# A Nanobody on the Face of a TusA-Family Protein

Target, a sulfurtransferase TusA family protein from Bacteria: MDLTNINPEQLLNTCGLTCPMPLLKTKKFLKGMKEGQILEIHGNDPGSKNDIPAWGNKNGNEFLGMSDIDDGVTRYFIKKG

Binder, a nanobody, as it stood at the start: QVQLVESGGGLVQPGGSLRLSCAASRSISSFFYVGWYRQAPGKERESVASHHSAGRIEYADSVKGRFTISRDNAKNTVYLQMNSLKPEDTAVYYCTTASFDEDHASWGQGTQVTVSS

Co-folded model of the target and the binder:
Amino acid sequence: MDLTNINPEQLLNTCGLTCPMPLLKTKKFLKGMKEGQILEIHGNDPGSKNDIPAWGNKNGNEFLGMSDIDDGVTRYFIKKG
Amino acid sequence: QVQLVESGGGLVQPGGSLRLSCAASRSISSFFYVGWYRQAPGKERESVASHHSAGRIEYADSVKGRFTISRDNAKNTVYLQMNSLKPEDTAVYYCTTASFDEDHASWGQGTQVTVSS
Repeated sequence: MDLTNINPEQLLNTCGLTCPMPLLKTKKFLKGMKEGQILEIHGNDPGSKNDIPAWGNKNGNEFLGMSDIDDGVTRYFIKKG
Repeated sequence: QVQLVESGGGLVQPGGSLRLSCAASRSISSFFYVGWYRQAPGKERESVASHHSAGRIEYADSVKGRFTISRDNAKNTVYLQMNSLKPEDTAVYYCTTASFDEDHASWGQGTQVTVSS
């Protein structure tokens, strides 16, 4: 997936949080979003690199991809289903 | 809801060891996360150790090499072995779990660990 062409509707920053909090906040935030909207999530917790993709395709949602950026931060993209 | 009960806390001299236990009210094999947090007086809670369903284990830098998390799925119990304890390890230690089916983590009531010279 080419992440540079994704235009997310919302951004959730979870930097500074550790497992399980980044995923739990992501789940809660997505519940308030409309079908088809894309959420960008930022996090610096290494464990979330497993959690967020593992959950991101559940319940009709689509995990679009992830990429690492500076300072140990990872961006994740999930389309609300 | 899962109920979590911690035990094994107490008073110990610096350099000592304690083993914390966390008994869960139902199977922990389905949780994507089990772990330990701690909170010292006047400080925010911080993650100490985590054990993911995929087998990945993470520790806070301040406890690496001294603490070991493990789980026994047959006994629905999570452990934290704490060695080479230091006064800065003094805190209430909380067992925590999370499942994909719920929006909130489950927390125990905590067990006090005091390391005093």

Residues are numbered sequentially along each chain, not by an antibody scheme. The structures are computed models, and the verdicts rest on predicted interface quality, not on measured affinity.

## The site

The nanobody sat on a surface made of target helices and the loops beside them. At one end lay the target's T18, C19 and P20, which met Y33 and Y37 of the binder. In the middle, the target's L23 and L24 offered a greasy patch to the binder's F32, A98 and F100, with the target's W55 and K58 also against F100. The target's K27 and K31 gave one flank a positive charge, answered by the binder's D103. On the other side, the target's P46, G47, N50 and D51 faced CDR2.

## CDR3 and the loop at C19 and P20

The first mutant carried A105V, late in CDR3. In the parent, A105 made only light contact with the target's P20, M21 and L24. The swap was predicted to be harmful. The model gave no dependable placement for V105, so its contacts cannot be read; the extra bulk of valine may have been unwelcome in a spot that alanine filled lightly.

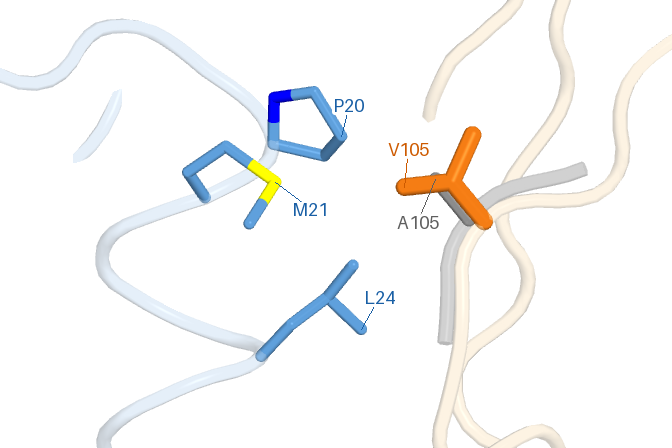
A105V beside the target's P20, M21 and L24, with the old side chain in gray, the new one in orange and the target's residues in blue. In every panel, a dashed line is a polar contact in that particular model; the description keeps to bonds found in a majority of the models.

The next mutant combined Y33S/H52R/D103V. In the parent, Y33 lay against the target's C19 and P20, H52 touched C19 and G47 and hydrogen-bonded to D51, and D103 formed a salt bridge with K31. Together the swaps were predicted to be strongly harmful, and the binding pose became uncertain. A likely contributor is that valine cannot replace aspartate's charge opposite K31, though the trio does not show which swap mattered most.

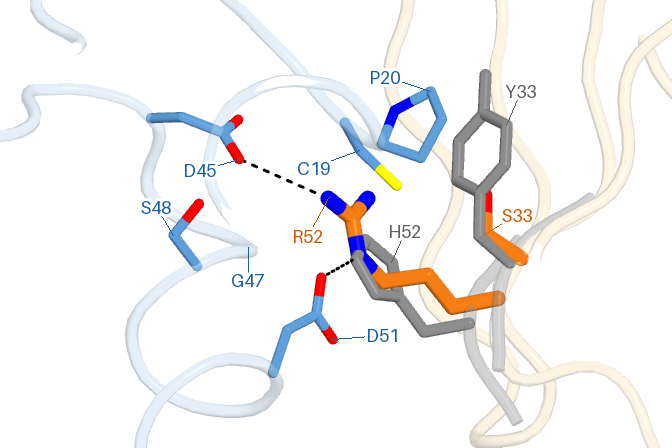
H52R and Y33S near the target's C19, P20, G47 and D51.

H52N/A98Y/A105V came next, on the same parent. H52 had the contacts just described, A98 rested on the target's P20 and L24, and A105 grazed P20, M21 and L24. This mutant, too, was predicted to be very harmful, with no trustworthy pose from which to read new contacts. Tyrosine is far larger than alanine, so crowding at position 98 is one plausible cause, but the blame cannot be divided.

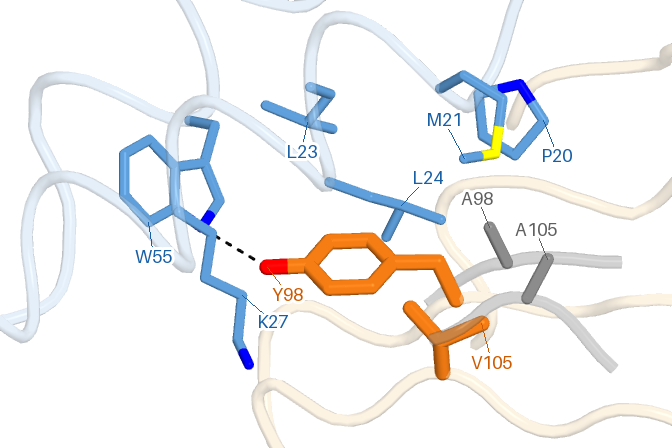
A98Y and A105V over the target's P20, L23, L24 and neighboring residues.

## CDR2 beside N50, and CDR1 at C19

R56P altered CDR2, where the parent's R56 only brushed the target's P46, G47 and N50. The swap was predicted to be helpful, and P56 was carried forward into a new parent. Proline settled against the target's N50, and the gain may reflect a compact, nonpolar contact replacing a long charged side chain that had found little to hold.

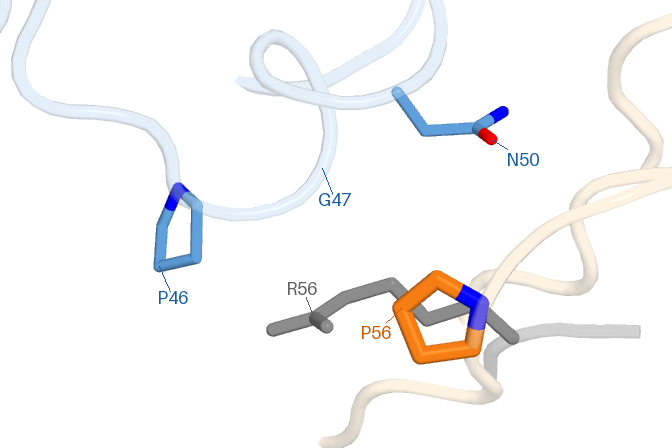
R56P near the target's P46, G47 and N50.

In this parent, the side chain of Y33 hydrogen-bonded to the backbone of the target's C19 while its ring lay on C19 and P20. Y33S, tested alone, was predicted to be severely harmful. S33 kept only faint contact with C19 and P20, and contacts elsewhere disappeared: a hydrogen bond from Y37 to the backbone of T18, the packing of S47 on T18, and that of W107 on M21. Serine's small side chain probably could not fill the space the aromatic ring had held.

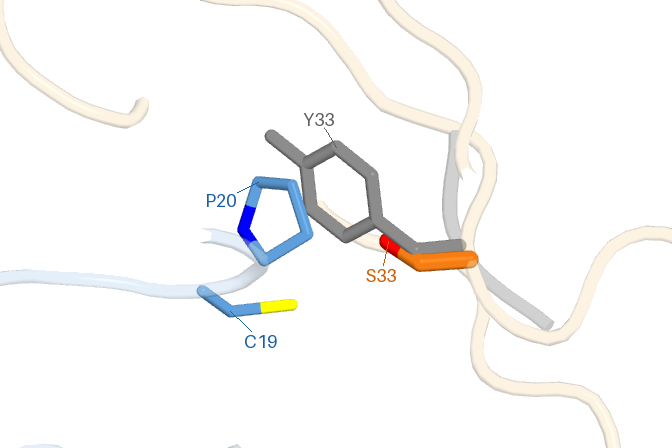
Y33S at the target's C19 and P20.

The mutant G55T/E58D/E102D reached both CDR2 and CDR3. In the parent, G55 lightly touched the target's N50. E58 packed on P46 and hydrogen-bonded through its side chain to the backbone of G47, despite the like charge of nearby D45. E102 used its own backbone to hydrogen-bond to K27. The three swaps together were predicted to be strongly harmful, and the new pose was too uncertain to interpret. Aspartate is shorter than glutamate, so D58 may not have reached G47 as well, but no single swap can be held responsible.

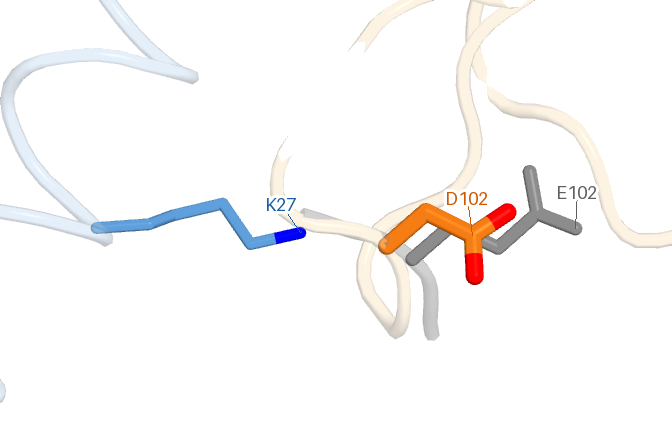
E102D near the target's K27.

## The CDR3 tip between L23 and K58

F100Y changed an aromatic residue that, in the parent, packed on the target's L23, A54, W55 and K58 and hydrogen-bonded to K27 through its backbone. It was predicted to be helpful, and Y100 joined P56 in the new parent. Tyrosine kept the backbone bond and the packing on L23, W55 and K58, while the binder's F32 gained contact with L24. The contacts changed little, so they explain the gain only in part; a ring with a polar hydroxyl may simply suit a pocket that mixes greasy residues with a lysine.

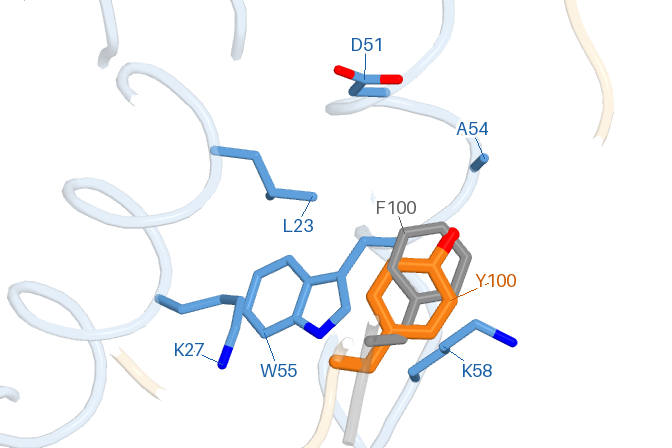
F100Y among the target's L23, K27, W55 and K58.

F32Y/Y100M/D103S touched three contact points at once. The parent's F32 packed on the target's P20, L23, L24 and D51, Y100 held the contacts just described, and D103 formed salt bridges with both K27 and K31. The mutant was predicted to be very harmful, and no reliable pose emerged. The loss of the aromatic ring at 100 and of the negative charge at 103 are both reasonable suspects, still tangled together.

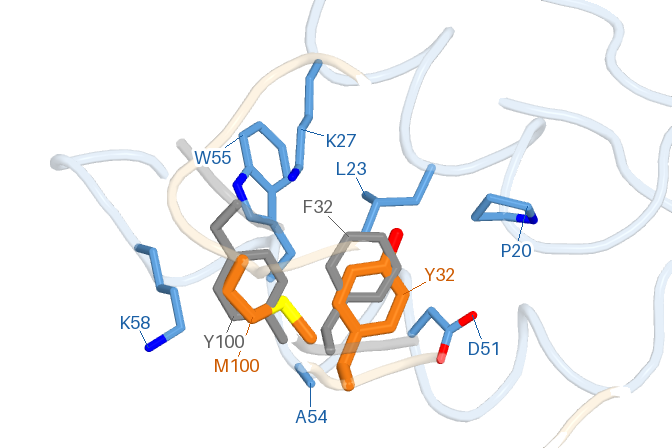
Y100M and F32Y near the target's L23, D51, W55 and K58.

S99Q, by itself, replaced a CDR3 residue that had made only glancing contact with the target's L24 and K27. It was predicted to be harmful, though not drastically so. Q99 still grazed K27 but no longer L24, a difference too small to account for the result.

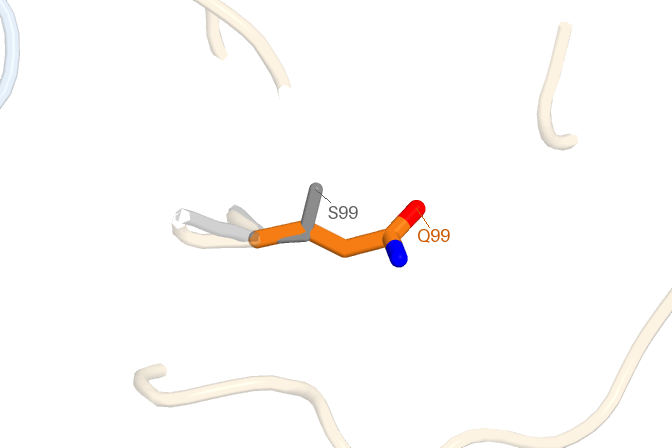
S99Q in CDR3, with no target residue close enough to be drawn.

D103L removed the acid that bridged to the target's K27 and K31. Alone, this swap was predicted to be harmful. L103 packed on K27, but both salt bridges were gone, as was P56's contact with N50. The simplest reading is that a greasy side chain was a poor substitute for a negative charge between two lysines.

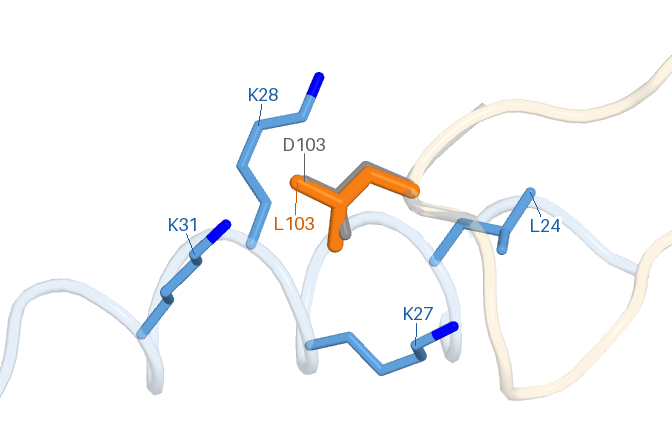
D103L beside the target's K27, K28 and K31.

## The two tyrosines, Y33 and Y100

Y33V revisited CDR1, where the parent's tyrosine packed on the target's C19 and P20 and hydrogen-bonded to the backbone of C19. The outcome was predicted to be strongly harmful, and V33 had no well-defined pose. Valine is nonpolar yet lacks both ring and hydroxyl, so greasiness alone was probably not enough here.

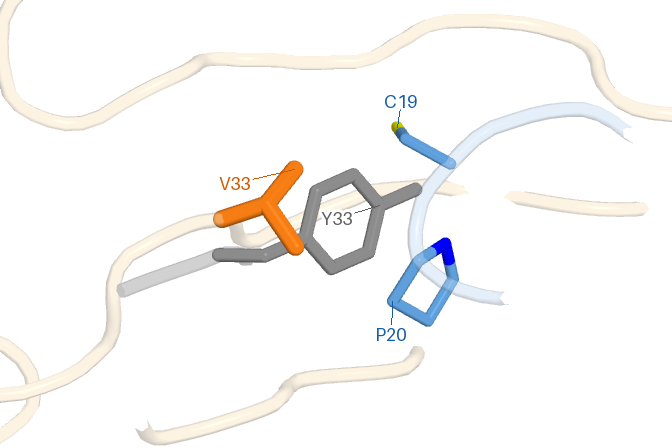
Y33V at the target's C19 and P20.

Y100V tested the other tyrosine, which in the parent packed on the target's L23, W55 and K58 and hydrogen-bonded to K27 through its backbone. This swap also was predicted to be severely harmful, again without a confident placement. Valine's small side chain likely left much of the space beside L23 and W55 unfilled.

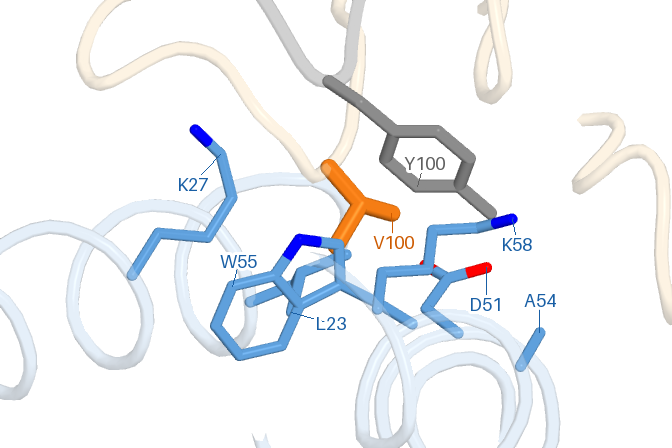
Y100V, laid onto the earlier design's pose, near the target's L23, W55 and K58.

## CDR2 and the lysine flank

P56F/S99Q/H104E joined one CDR2 swap to two in CDR3. The parent's P56 packed on the target's N50, S99 grazed L24 and K27, and H104 grazed L24 and K28. The combination was predicted to be helpful, and all three swaps passed into the new parent. F56 still packed on N50, while Q99 and E104 made only light contacts. The binder's S53 now hydrogen-bonded to N50 through both backbone and side chain, which may be part of the gain. The swaps were not separated, so none can claim the credit.

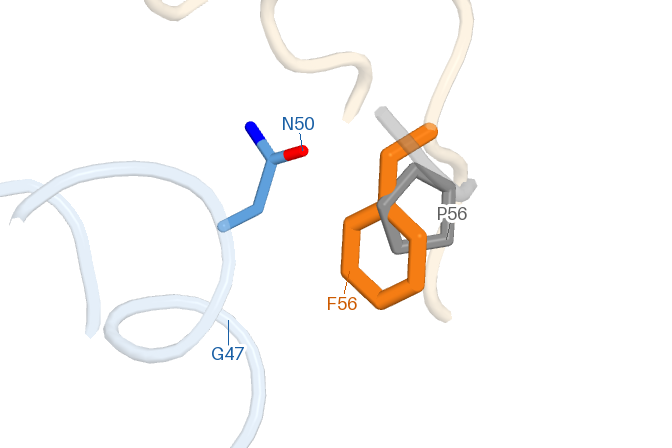
P56F near the target's G47 and N50.

Y33R/D103Y/E104Q was built on that parent. Y33 kept its contacts with the target's C19 and P20, D103 its salt bridge with K31, and E104 its light touch on L24. The mutant was predicted to be strongly harmful, and its pose could not be trusted. Arginine brings charge where an aromatic ring had packed, and tyrosine cannot supply D103's negative charge; either could have contributed.

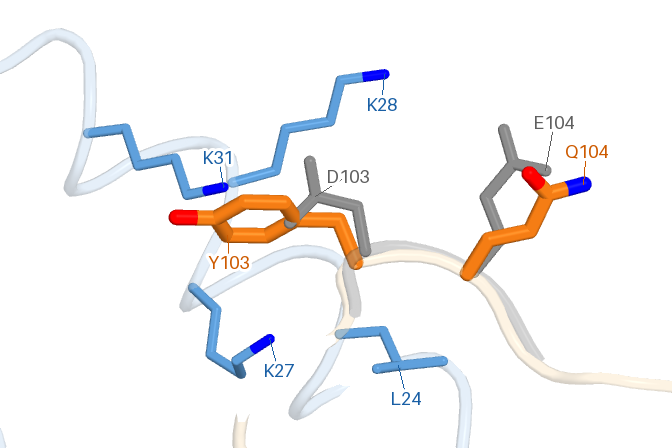
D103Y and E104Q, laid onto the earlier design's pose, near the target's L24, K27, K28 and K31.

## CDR1 and the CDR3 tip

F32Y/Y33G/S53R changed two neighbors in CDR1 and one residue in CDR2. The parent's F32 packed on the target's P20, L23, L24 and D51, Y33 held C19 and P20, and S53 hydrogen-bonded to N50. The result was predicted to be very harmful. Y32 kept much of its packing and gained a side-chain hydrogen bond to the backbone of P20, but G33 barely met C19 and R53 found no stable partner. Y37 lost hydrogen bonds to T18 and C19, and F56 lost N50. New contacts from S47, S50 and H52 did not make up for this. Glycine's missing side chain is a probable weakness, though not an isolated one.

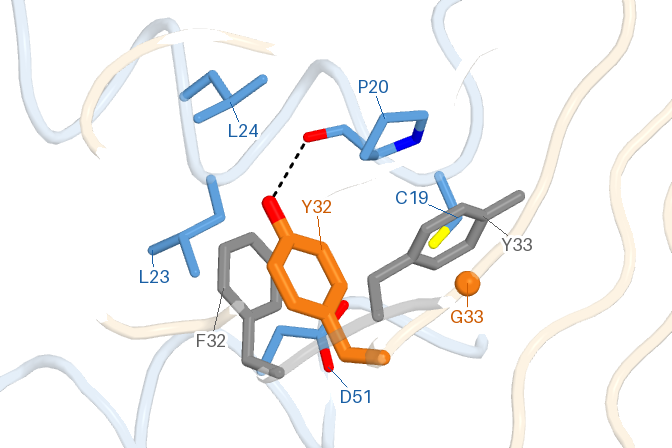
F32Y and Y33G near the target's C19, P20, L23, L24 and D51.

Y100L then tested a larger aliphatic residue against the target's L23, W55 and K58. The swap was predicted to be severely harmful. L100 kept the backbone hydrogen bond to K27 and the packing on W55 and K58, but lost L23, while S53 lost its bonds to N50. Leucine is greasy but not aromatic, which suggests that the ring itself mattered.

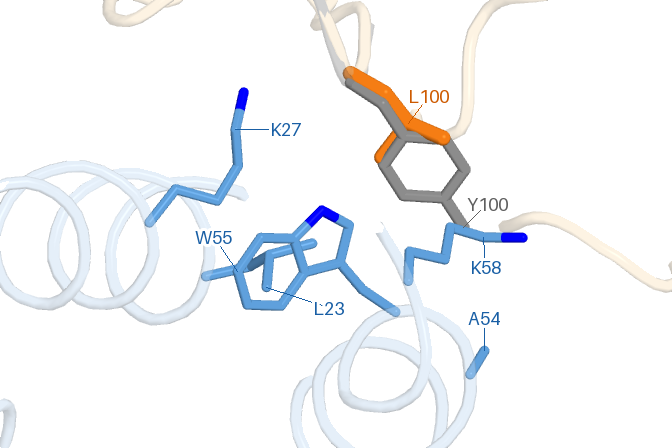
Y100L among the target's L23, K27, W55 and K58.

E102F replaced a glutamate whose recorded link to the target was a backbone hydrogen bond to K27. It was predicted to be harmless, with no clear change either way, and the parent was kept. F102 made the same backbone bond, which may be why the new side chain made so little difference.

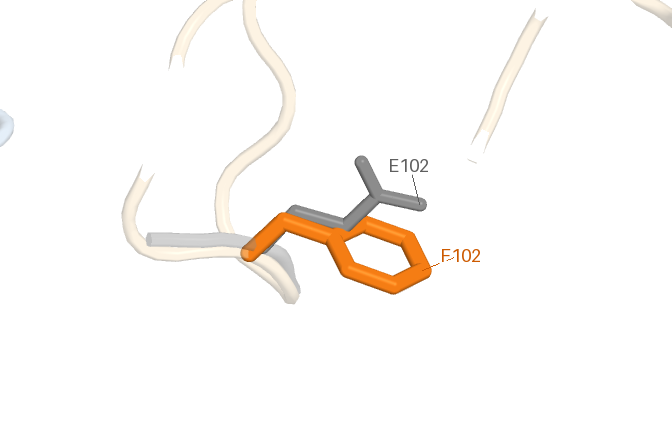
E102F in CDR3, with no target residue close enough to be drawn.

F32M/Y33R/D103G altered both CDR1 aromatics and the acid facing the target's K31. In the parent, F32 packed on P20, L23, L24 and D51, and Y33 on C19 and P20. The mutant was predicted to be strongly harmful, with no dependable pose. It gave up two rings and a negative charge at once, so the loss fits the chemistry without being traceable to one position.

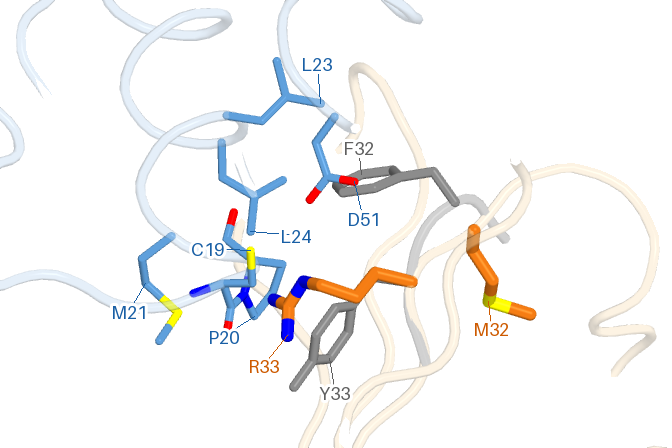
Y33R and F32M, laid onto the earlier design's pose, near the target's C19, P20, L23, L24 and D51.

## The finished interface

The best design was the P56F/S99Q/H104E mutant. It differs from the starting nanobody by R56F, S99Q, F100Y and H104E, and is predicted to be far better than it, with a confidently modeled interface.

Final binder sequence: QVQLVESGGGLVQPGGSLRLSCAASRSISSFFYVGWYRQAPGKERESVASHHSAGFIEYADSVKGRFTISRDNAKNTVYLQMNSLKPEDTAVYYCTTAQYDEDEASWGQGTQVTVSS

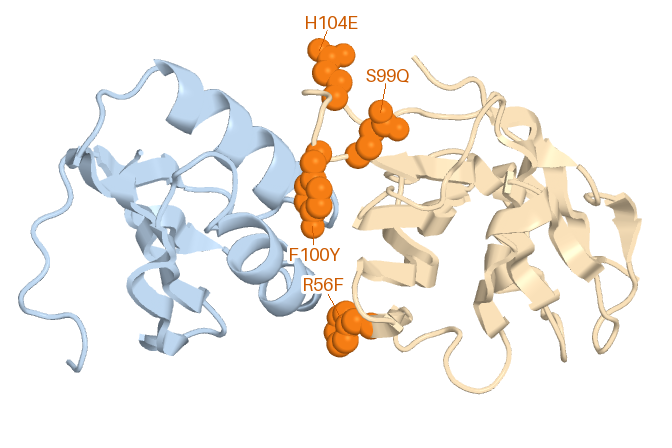
The whole final complex, with the target in pale blue, the binder in pale orange and the side chains that differ from the start as orange spheres.

## What this target wants from a binder

The predictions favor an aromatic residue at each of two anchor points. Binder position 33, against the target's C19 and P20, wants tyrosine: serine and valine each failed badly alone, and arginine and glycine appeared only in failed combinations. Position 100, against L23, W55 and K58, also wants a ring. Tyrosine was preferred to phenylalanine, valine and leucine failed alone, and methionine failed in company.

Position 103, facing the target's K27 and K31, favors a negative charge. Leucine was harmful alone, and no combination that removed the aspartate did well. Beside N50, position 56 favors a nonpolar residue over arginine; proline helped alone, while phenylalanine's share in a joint gain is unknown.

Other lessons are softer. Keeping F32 and H52 is prudent, since they make broad contacts, but their replacements were never tested alone. Position 105 is best left as alanine. Glutamine at 99 was harmful alone yet part of a helpful trio, so its value seems to depend on its surroundings. Position 102 tolerated phenylalanine, in keeping with a contact made by the backbone. Above all, the predictions advise against trading the anchoring tyrosines for small or aliphatic side chains, or the acid at 103 for a neutral one.